Substitutions in a minibinder against an Rsd/AlgQ family anti-sigma factor

The target is an Rsd/AlgQ family anti-sigma factor from a Gammaproteobacteria bacterium: MNDDYQYRISNWLGLRQKLLVKIVEIDKITTENLNTTSSQEKINSFCQYLIDYISSGHFEIYHRLMETLENQSPLALDKINRILNSIQDSTDIAVEFNDQYDMHNSKEIDALFRQRLSDLTESLAERFEMEDLLFDHCTNHYGQSLTA

The starting minibinder is: MSEEAEEMLEEFRDMLREIVDEGIAENRDDLDEEDEEYLRSLIRYALRLFRHYLERNPGAISLEELKRIKPFETFAFRNGVRSFVEAVKAR

Computed backbone of the complex, before any changes:
Amino acid sequence: MNDDYQYRISNWLGLRQKLLVKIVEIDKITTENLNTTSSQEKINSFCQYLIDYISSGHFEIYHRLMETLENQSPLALDKINRILNSIQDSTDIAVEFNDQYDMHNSKEIDALFRQRLSDLTESLAERFEMEDLLFDHCTNHYGQSLTA
Amino acid sequence: MSEEAEEMLEEFRDMLREIVDEGIAENRDDLDEEDEEYLRSLIRYALRLFRHYLERNPGAISLEELKRIKPFETFAFRNGVRSFVEAVKAR
Repeated sequence: MNDDYQYRISNWLGLRQKLLVKIVEIDKITTENLNTTSSQEKINSFCQYLIDYISSGHFEIYHRLMETLENQSPLALDKINRILNSIQDSTDIAVEFNDQYDMHNSKEIDALFRQRLSDLTESLAERFEMEDLLFDHCTNHYGQSLTA
Repeated sequence: MSEEAEEMLEEFRDMLREIVDEGIAENRDDLDEEDEEYLRSLIRYALRLFRHYLERNPGAISLEELKRIKPFETFAFRNGVRSFVEAVKAR
């Protein structure tokens, strides 16, 4: 049980690292090279890692973190709820980005790509902070810390 | 995708649909038809994300593990519906 939990957390942090690498790669796309084959491959790869990370959090990680917090006070649950709402907001932005750019099968990416990418990466940075807060809150009751 | 995964998708959809139907019924006077369609679209987005997870991770979760996911995702989804309704009332 602790081994399965640690294995899944480790894999999840690995996905985050891969997504961070993909963010650096996709950030090199300019308005001038936006519709090249190389740029489209980077966008497709980024969207795949993005949705893999987002879905792993929701369907594999967050409920396992929350299971460590039984019998929390109403005030602590309210704080957790606000963290989860912030995470959900970034999920909505990520899914919209993916719907716009991965499913487009695009030989042509629209003029708003750079702005939407900027909005998404800001949202992801906030998401990572909220996930870290959630993990720290959950593990501080068990003496573990997410310091990757 | 396996029959178990399709069963999980169907169960998850029914859960989300119940939440949206309840939210619409409780707030009917404040919501127009476009608002209701938006709330129903949230179900489609959530199912797309869950289908993606199941396809990328075959066998990673079971129907038994879905029992642990459902309370958490029900809570989060319900809060999203509530937040939207509050935003509509504020406009």

All structures and outcomes here are computer predictions, with nothing measured in a laboratory.

Q: Round 1 changes Glu73 to Arg in the binder's third helix. How does it compare with the starting design?

A: It ranks lower. Glu73 lies against target His58 and Phe59, whereas arginine meets target His63 in a shifted pose. Its positive charge ends up near target Arg64, which may repel it. The starting design remains the parent, the best design so far.

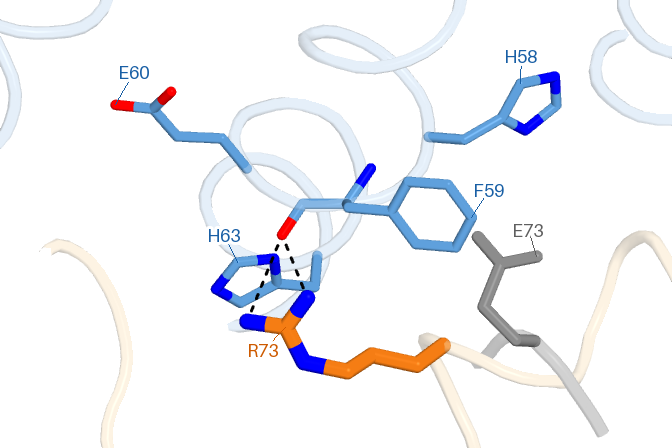
Glu73 to Arg, with the old side chain gray, the new one orange, and target His58, Phe59, Glu60 and His63 blue. Only one of the repeated predictions is pictured each time, with dashes for its possible hydrogen bonds; the discussion ignores those that don't recur across predictions.

Q: What does Tyr53 to Gly, in the binder's second helix, do in round 2?

A: It gives a far poorer predicted binder. Tyr53 touches target Ser55, Ser56, Phe59 and Glu60 and hydrogen bonds to that glutamate. Glycine has no side chain to offer, and the binder cannot be placed reliably.

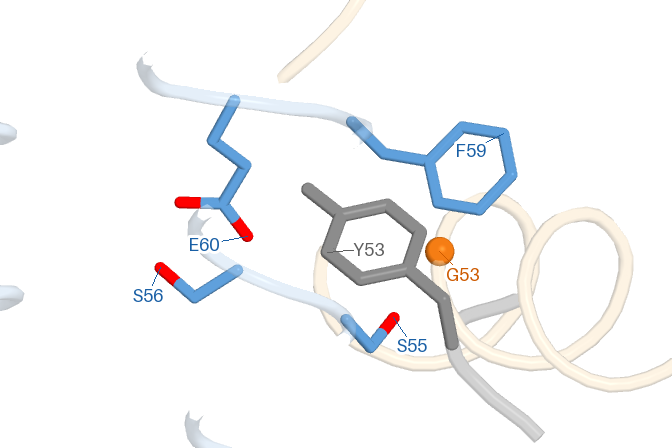
Tyr53 to Gly beside target Ser55, Ser56, Phe59 and Glu60.

Q: Round 3 tries binder Tyr53 to Leu. How does it fare?

A: It also ranks far lower, with an uncertain pose. Leucine is hydrophobic but lacks both ring and hydroxyl, which suggests that nonpolar bulk alone is not enough here.

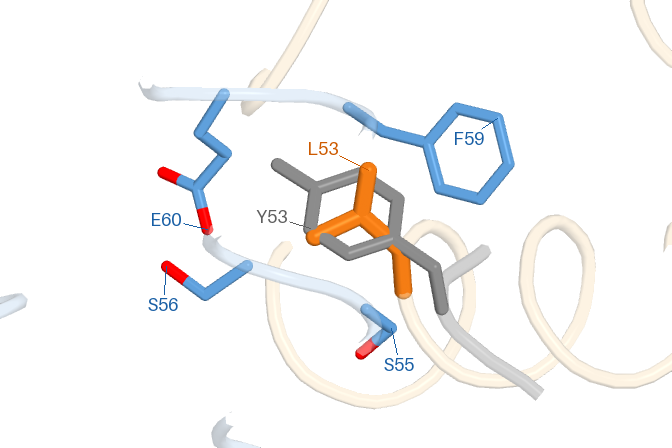
Tyr53 to Leu beside target Ser55, Ser56, Phe59 and Glu60.

Q: Round 4 combines Ile69 to Val with Phe72 to Asn in the binder's third helix. What follows?

A: The pair is expected to hurt. Both positions still touch target His63, but valine loses target Phe59, and asparagine loses target Tyr62, Met66 and Leu84. Reduced hydrophobic contact is a likely cause, though neither substitution can be blamed alone.

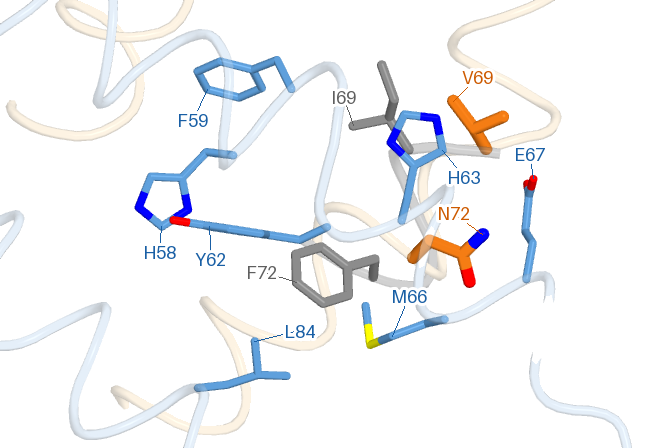
Ile69 to Val and Phe72 to Asn near target Phe59, Tyr62, His63, Met66 and Leu84.

Q: What about Glu65 to Lys, in the same binder helix, in round 5?

A: The design ranks lower. Glu65 forms a salt bridge with target Arg64. Lysine instead puts a positive charge near target Arg8 and Arg64, probably turning attraction into repulsion.

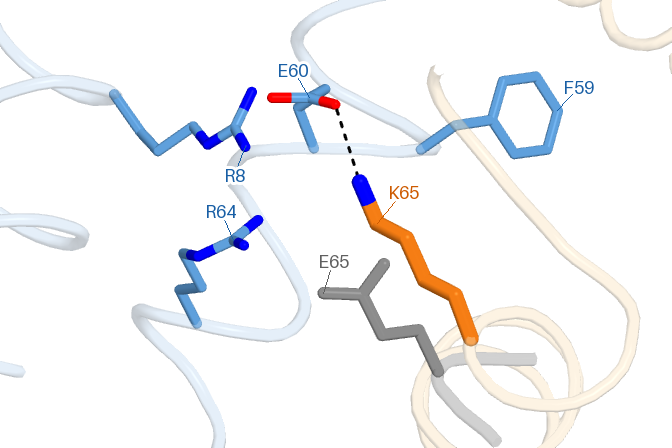
Glu65 to Lys near target Arg8 and Arg64.

Q: Round 6 changes binder Glu73 to Lys. What happens?

A: This is a much poorer predicted binder. No dependable pose emerges to show what replaces the contacts with target His58 and Phe59. Together with round 1, it suggests that a long, positive side chain is unsuitable here.

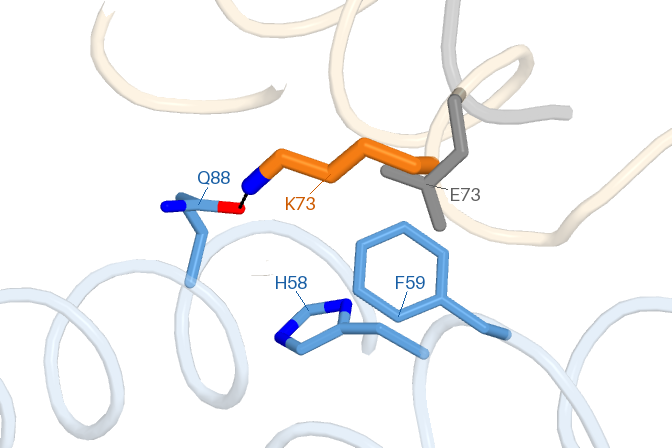
Glu73 to Lys near target His58, Phe59 and Gln88.

Q: How does Arg56 to Gln, in the binder's second helix, rank in round 7?

A: It ranks about level with the parent, which is kept. Arg56 rests against target Gln48 and forms a salt bridge with target Asp52, while glutamine only grazes them. That bridge appears dispensable.

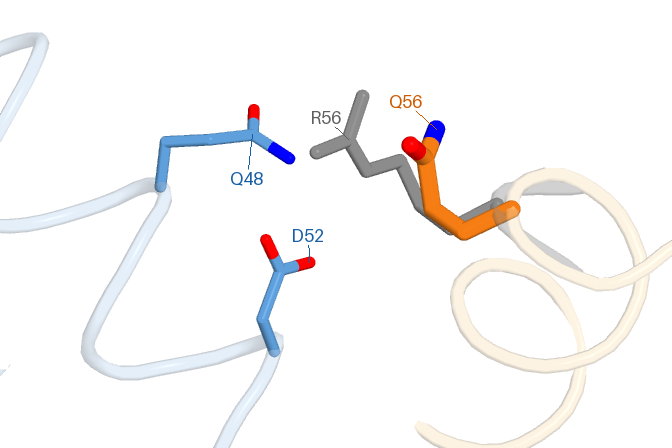
Arg56 to Gln beside target Gln48 and Asp52.

Q: Round 8 pairs Ala60 to Arg, in a binder loop, with Gly80 to Ala, in the third helix. What is the effect?

A: The result is a better predicted binder and becomes the parent. Ala60 only brushes target Arg8. Arginine makes a backbone hydrogen bond with that residue, despite their like charges, and a salt bridge with target Glu60. Binder position 80 has no steady target contact before or after, though alanine generally stabilizes helices relative to glycine. Either substitution could contribute.

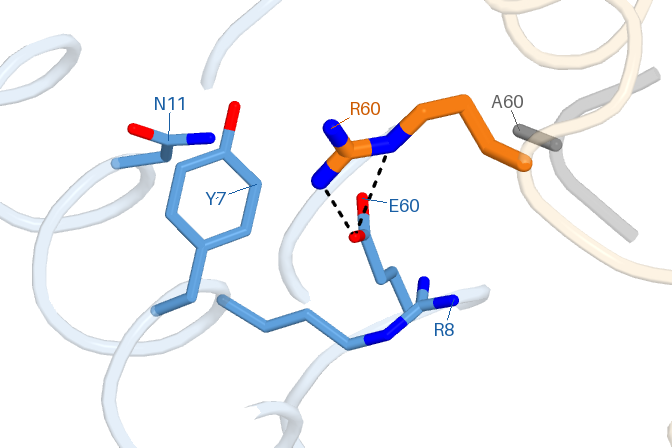
Ala60 to Arg near target Tyr7, Arg8, Asn11 and Glu60.

Q: In round 9, what comes of binder Ile69 to Asn?

A: It is expected to hurt. Isoleucine's contact with target His63 gives way to a hydrogen bond with target Glu67, which loses its salt bridge to binder Arg68. Binder Tyr45 gains a hydrogen bond to target Asp92, but the new polar contacts apparently do not repay the losses.

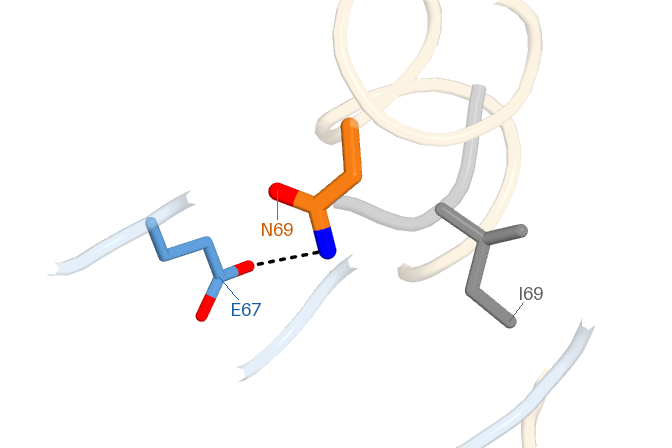
Ile69 to Asn near target Glu67, with the old binder laid onto the new pose.

Q: Round 10 makes Met1 to Leu, at the binder's tip, and Phe72 to His. Where does it rank?

A: It ranks about the same and is not kept. Binder position 1 makes no lasting target contact either way. Histidine retains target His63 and Met66 but loses Tyr62 and Leu84, while binder Tyr45 and Glu73 gain hydrogen bonds to target Asp92 and His58, respectively. These gains may offset the smaller ring.

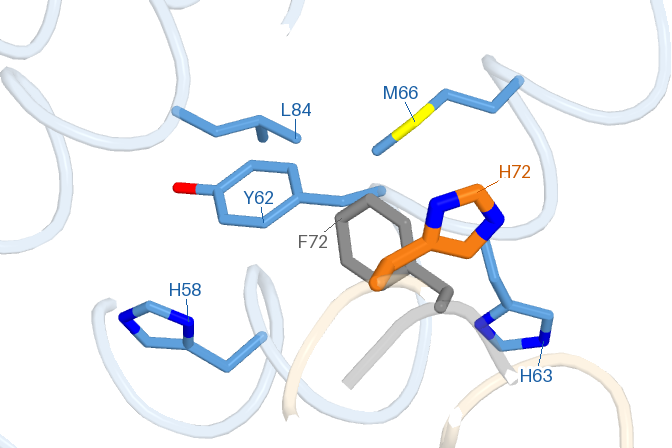
Phe72 to His near target Tyr62, His63, Met66 and Leu84.

Q: Round 11 joins Glu73 to Arg with Ser83 to Gly in the binder's third helix. What results?

A: A poorer predicted binder results. Arginine trades packing against target His58 and Phe59 for hydrogen bonds to target His63 and the Phe59 backbone. Glycine loses a faint contact with target Asn85. Binder Leu49 moves from target Ile54 and Ser55 to Val95, and binder Phe72 leaves target Tyr62. This fits the earlier results at position 73, although glycine may share the blame.

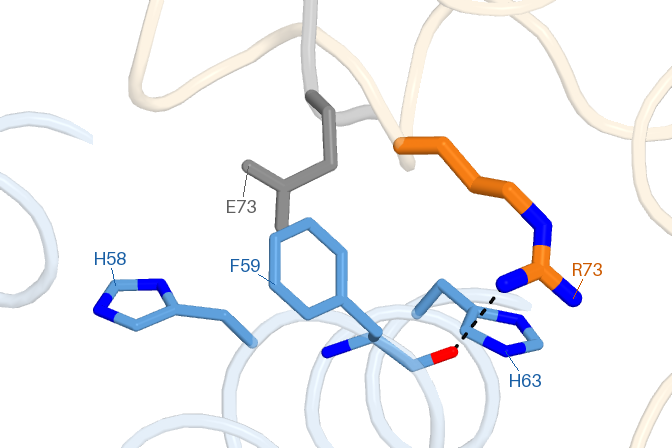
Glu73 to Arg beside target His58, Phe59 and His63.

Q: What does Leu42 to Gln, in the binder's second helix, do in round 12?

A: It is expected to make little difference, and the parent stays. Neither side chain engages the target steadily. Hydrogen bonds appear from binder Tyr45 to target Asp99 and from binder Glu73 to target His58, without evident benefit.

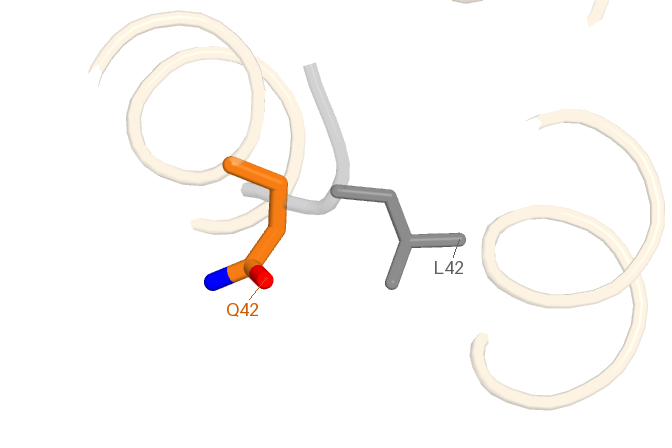
Leu42 to Gln, with no target residue close enough to draw.

Q: Round 13 changes Arg68 to Tyr in the binder's third helix. How does it compare?

A: The ranking hardly moves, so the parent stays. Arg68 forms a salt bridge with target Glu67 but also sits near the positive target Arg64. Tyrosine leans on target His63 instead, and binder Glu73 and Asn79 gain hydrogen bonds to target His58 and Asn85, respectively. Gains and losses plausibly cancel.

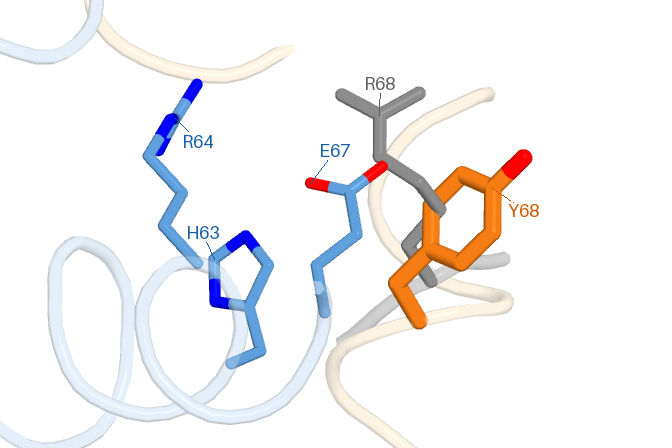
Arg68 to Tyr near target His63, Arg64 and Glu67.

Q: Round 14 combines Leu49 to Ser, in the binder's second helix, with Arg60 to Phe. What is the outcome?

A: The design ranks far lower, and its placement is uncertain. Serine removes the hydrophobic side chain that meets target Ile54, Ser55 and Phe59, and phenylalanine cannot form the salt bridge with target Glu60. Either loss could matter.

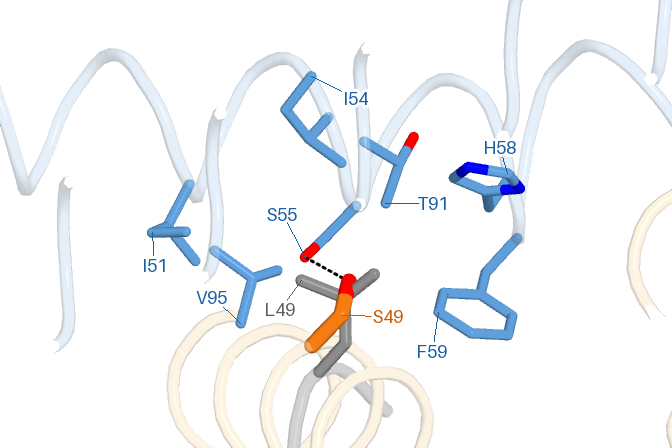
Leu49 to Ser near target Ile54, Ser55, Phe59 and Val95.

Q: How does Phe50 to Val, in the binder's second helix, fare in round 15?

A: It is expected to hurt badly. Phe50 sits against target Phe59, and with valine no trustworthy pose is found. The short, branched side chain probably cannot fill the ring's place.

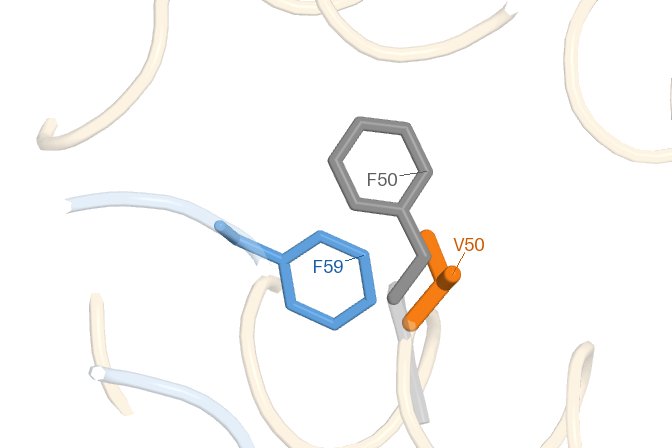
Phe50 to Val beside target Phe59.

Q: And binder Phe50 to Trp, in round 16?

A: This too ranks far lower. Tryptophan still touches target Phe59, but binder Phe12 and Leu49 no longer do, and binder Tyr53 loses target Ser56. New contacts, including binder Leu66 with target Phe59, do not compensate. The larger ring seems to disrupt its neighbors' fit.

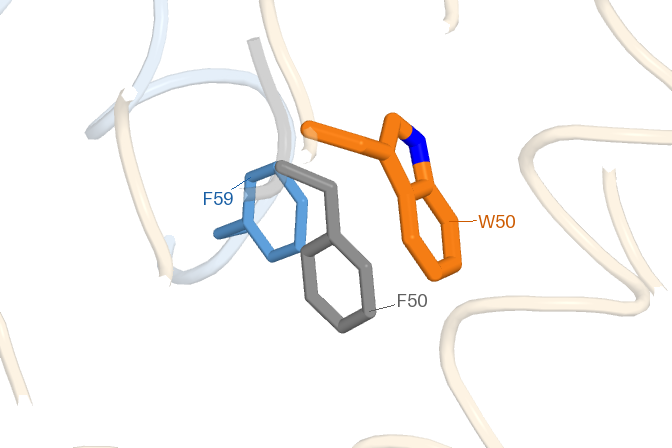
Phe50 to Trp beside target Phe59.

Q: Round 17 tries binder Phe50 to Tyr. What does the added hydroxyl do?

A: It makes a poorer predicted binder, though less severely. The ring keeps target Phe59, yet binder Phe12 and Leu49 again lose it. Binder Arg60 also loses its hydrogen bond with target Arg8, while binder Leu42 and Tyr45 reach target Asp92. Phenylalanine's size and nonpolar character both seem to matter.

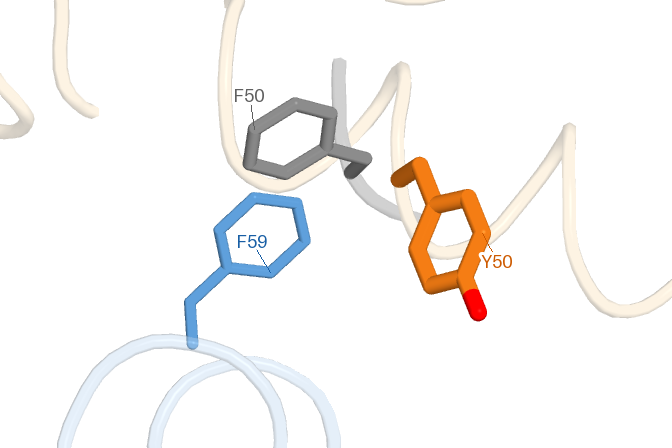
Phe50 to Tyr beside target Phe59.

Q: Round 18 changes His52 to Tyr in the binder's second helix. What happens?

A: The design ranks higher and becomes the parent. Both rings touch target Ile51, but the hydrogen bond moves from target Asp52 to Asn98. Binder Tyr45 gains a hydrogen bond to target Glu96, and binder Arg48 settles against target Asp99. Closer engagement of this stretch may outweigh the contacts lost between binder Tyr53 and target Ser56 and between binder Arg60 and target Arg8.

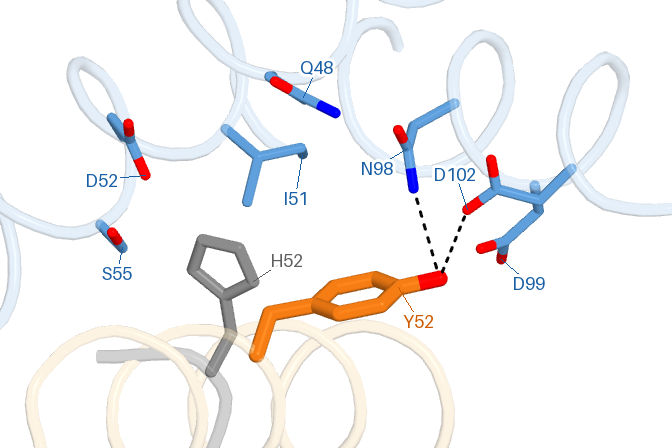
His52 to Tyr near target Ile51, Asp52, Asn98 and Asp99.

Q: What does Ala46 to Met, in the same binder helix, do in round 19?

A: It is expected to help, and it is kept. Alanine has no steady target contact, whereas methionine reaches target His58. Its long, flexible side chain probably fills unused space.

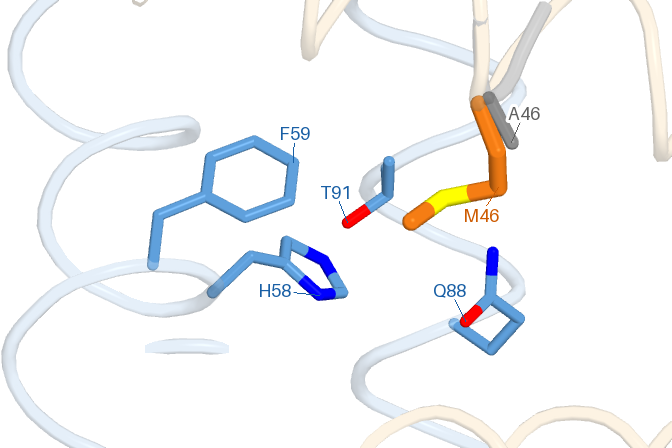
Ala46 to Met near target His58, Phe59, Gln88 and Thr91.

The best design carries Ala46 to Met, His52 to Tyr, Ala60 to Arg and Gly80 to Ala. It ranks far above the start and has a confidently predicted interface.

Its sequence is: MSEEAEEMLEEFRDMLREIVDEGIAENRDDLDEEDEEYLRSLIRYMLRLFRYYLERNPGRISLEELKRIKPFETFAFRNAVRSFVEAVKAR

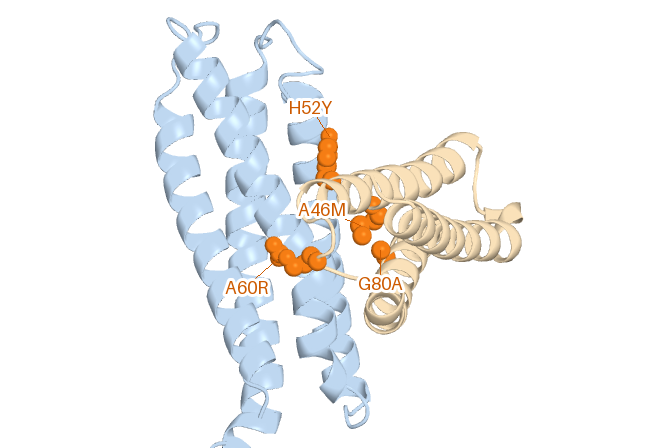
The final complex, with the target pale blue, the binder pale orange and the substituted side chains as orange spheres.

The predictions favor a close hydrophobic fit around target Phe59, supplied by binder Phe12, Leu49, Phe50, Tyr53 and Ile69. Among the side chains tried, binder position 50 prefers phenylalanine, position 69 prefers isoleucine, and position 53 prefers tyrosine, which also hydrogen bonds to target Glu60. Binder Met46 against target His58 and binder Tyr52 against target Ile51 improve on that core, although the latter's bond to target Asn98 does not persist in the final model.

They also favor a ring at binder position 72 and arginine at 60, near target Glu60, though both conclusions rest on paired substitutions. The salt bridges of binder Arg56 and Arg68 appear replaceable. The predictions argue against positive charge at binder positions 65 and 73, smaller or more polar side chains in the hydrophobic core, and extra bulk at position 50.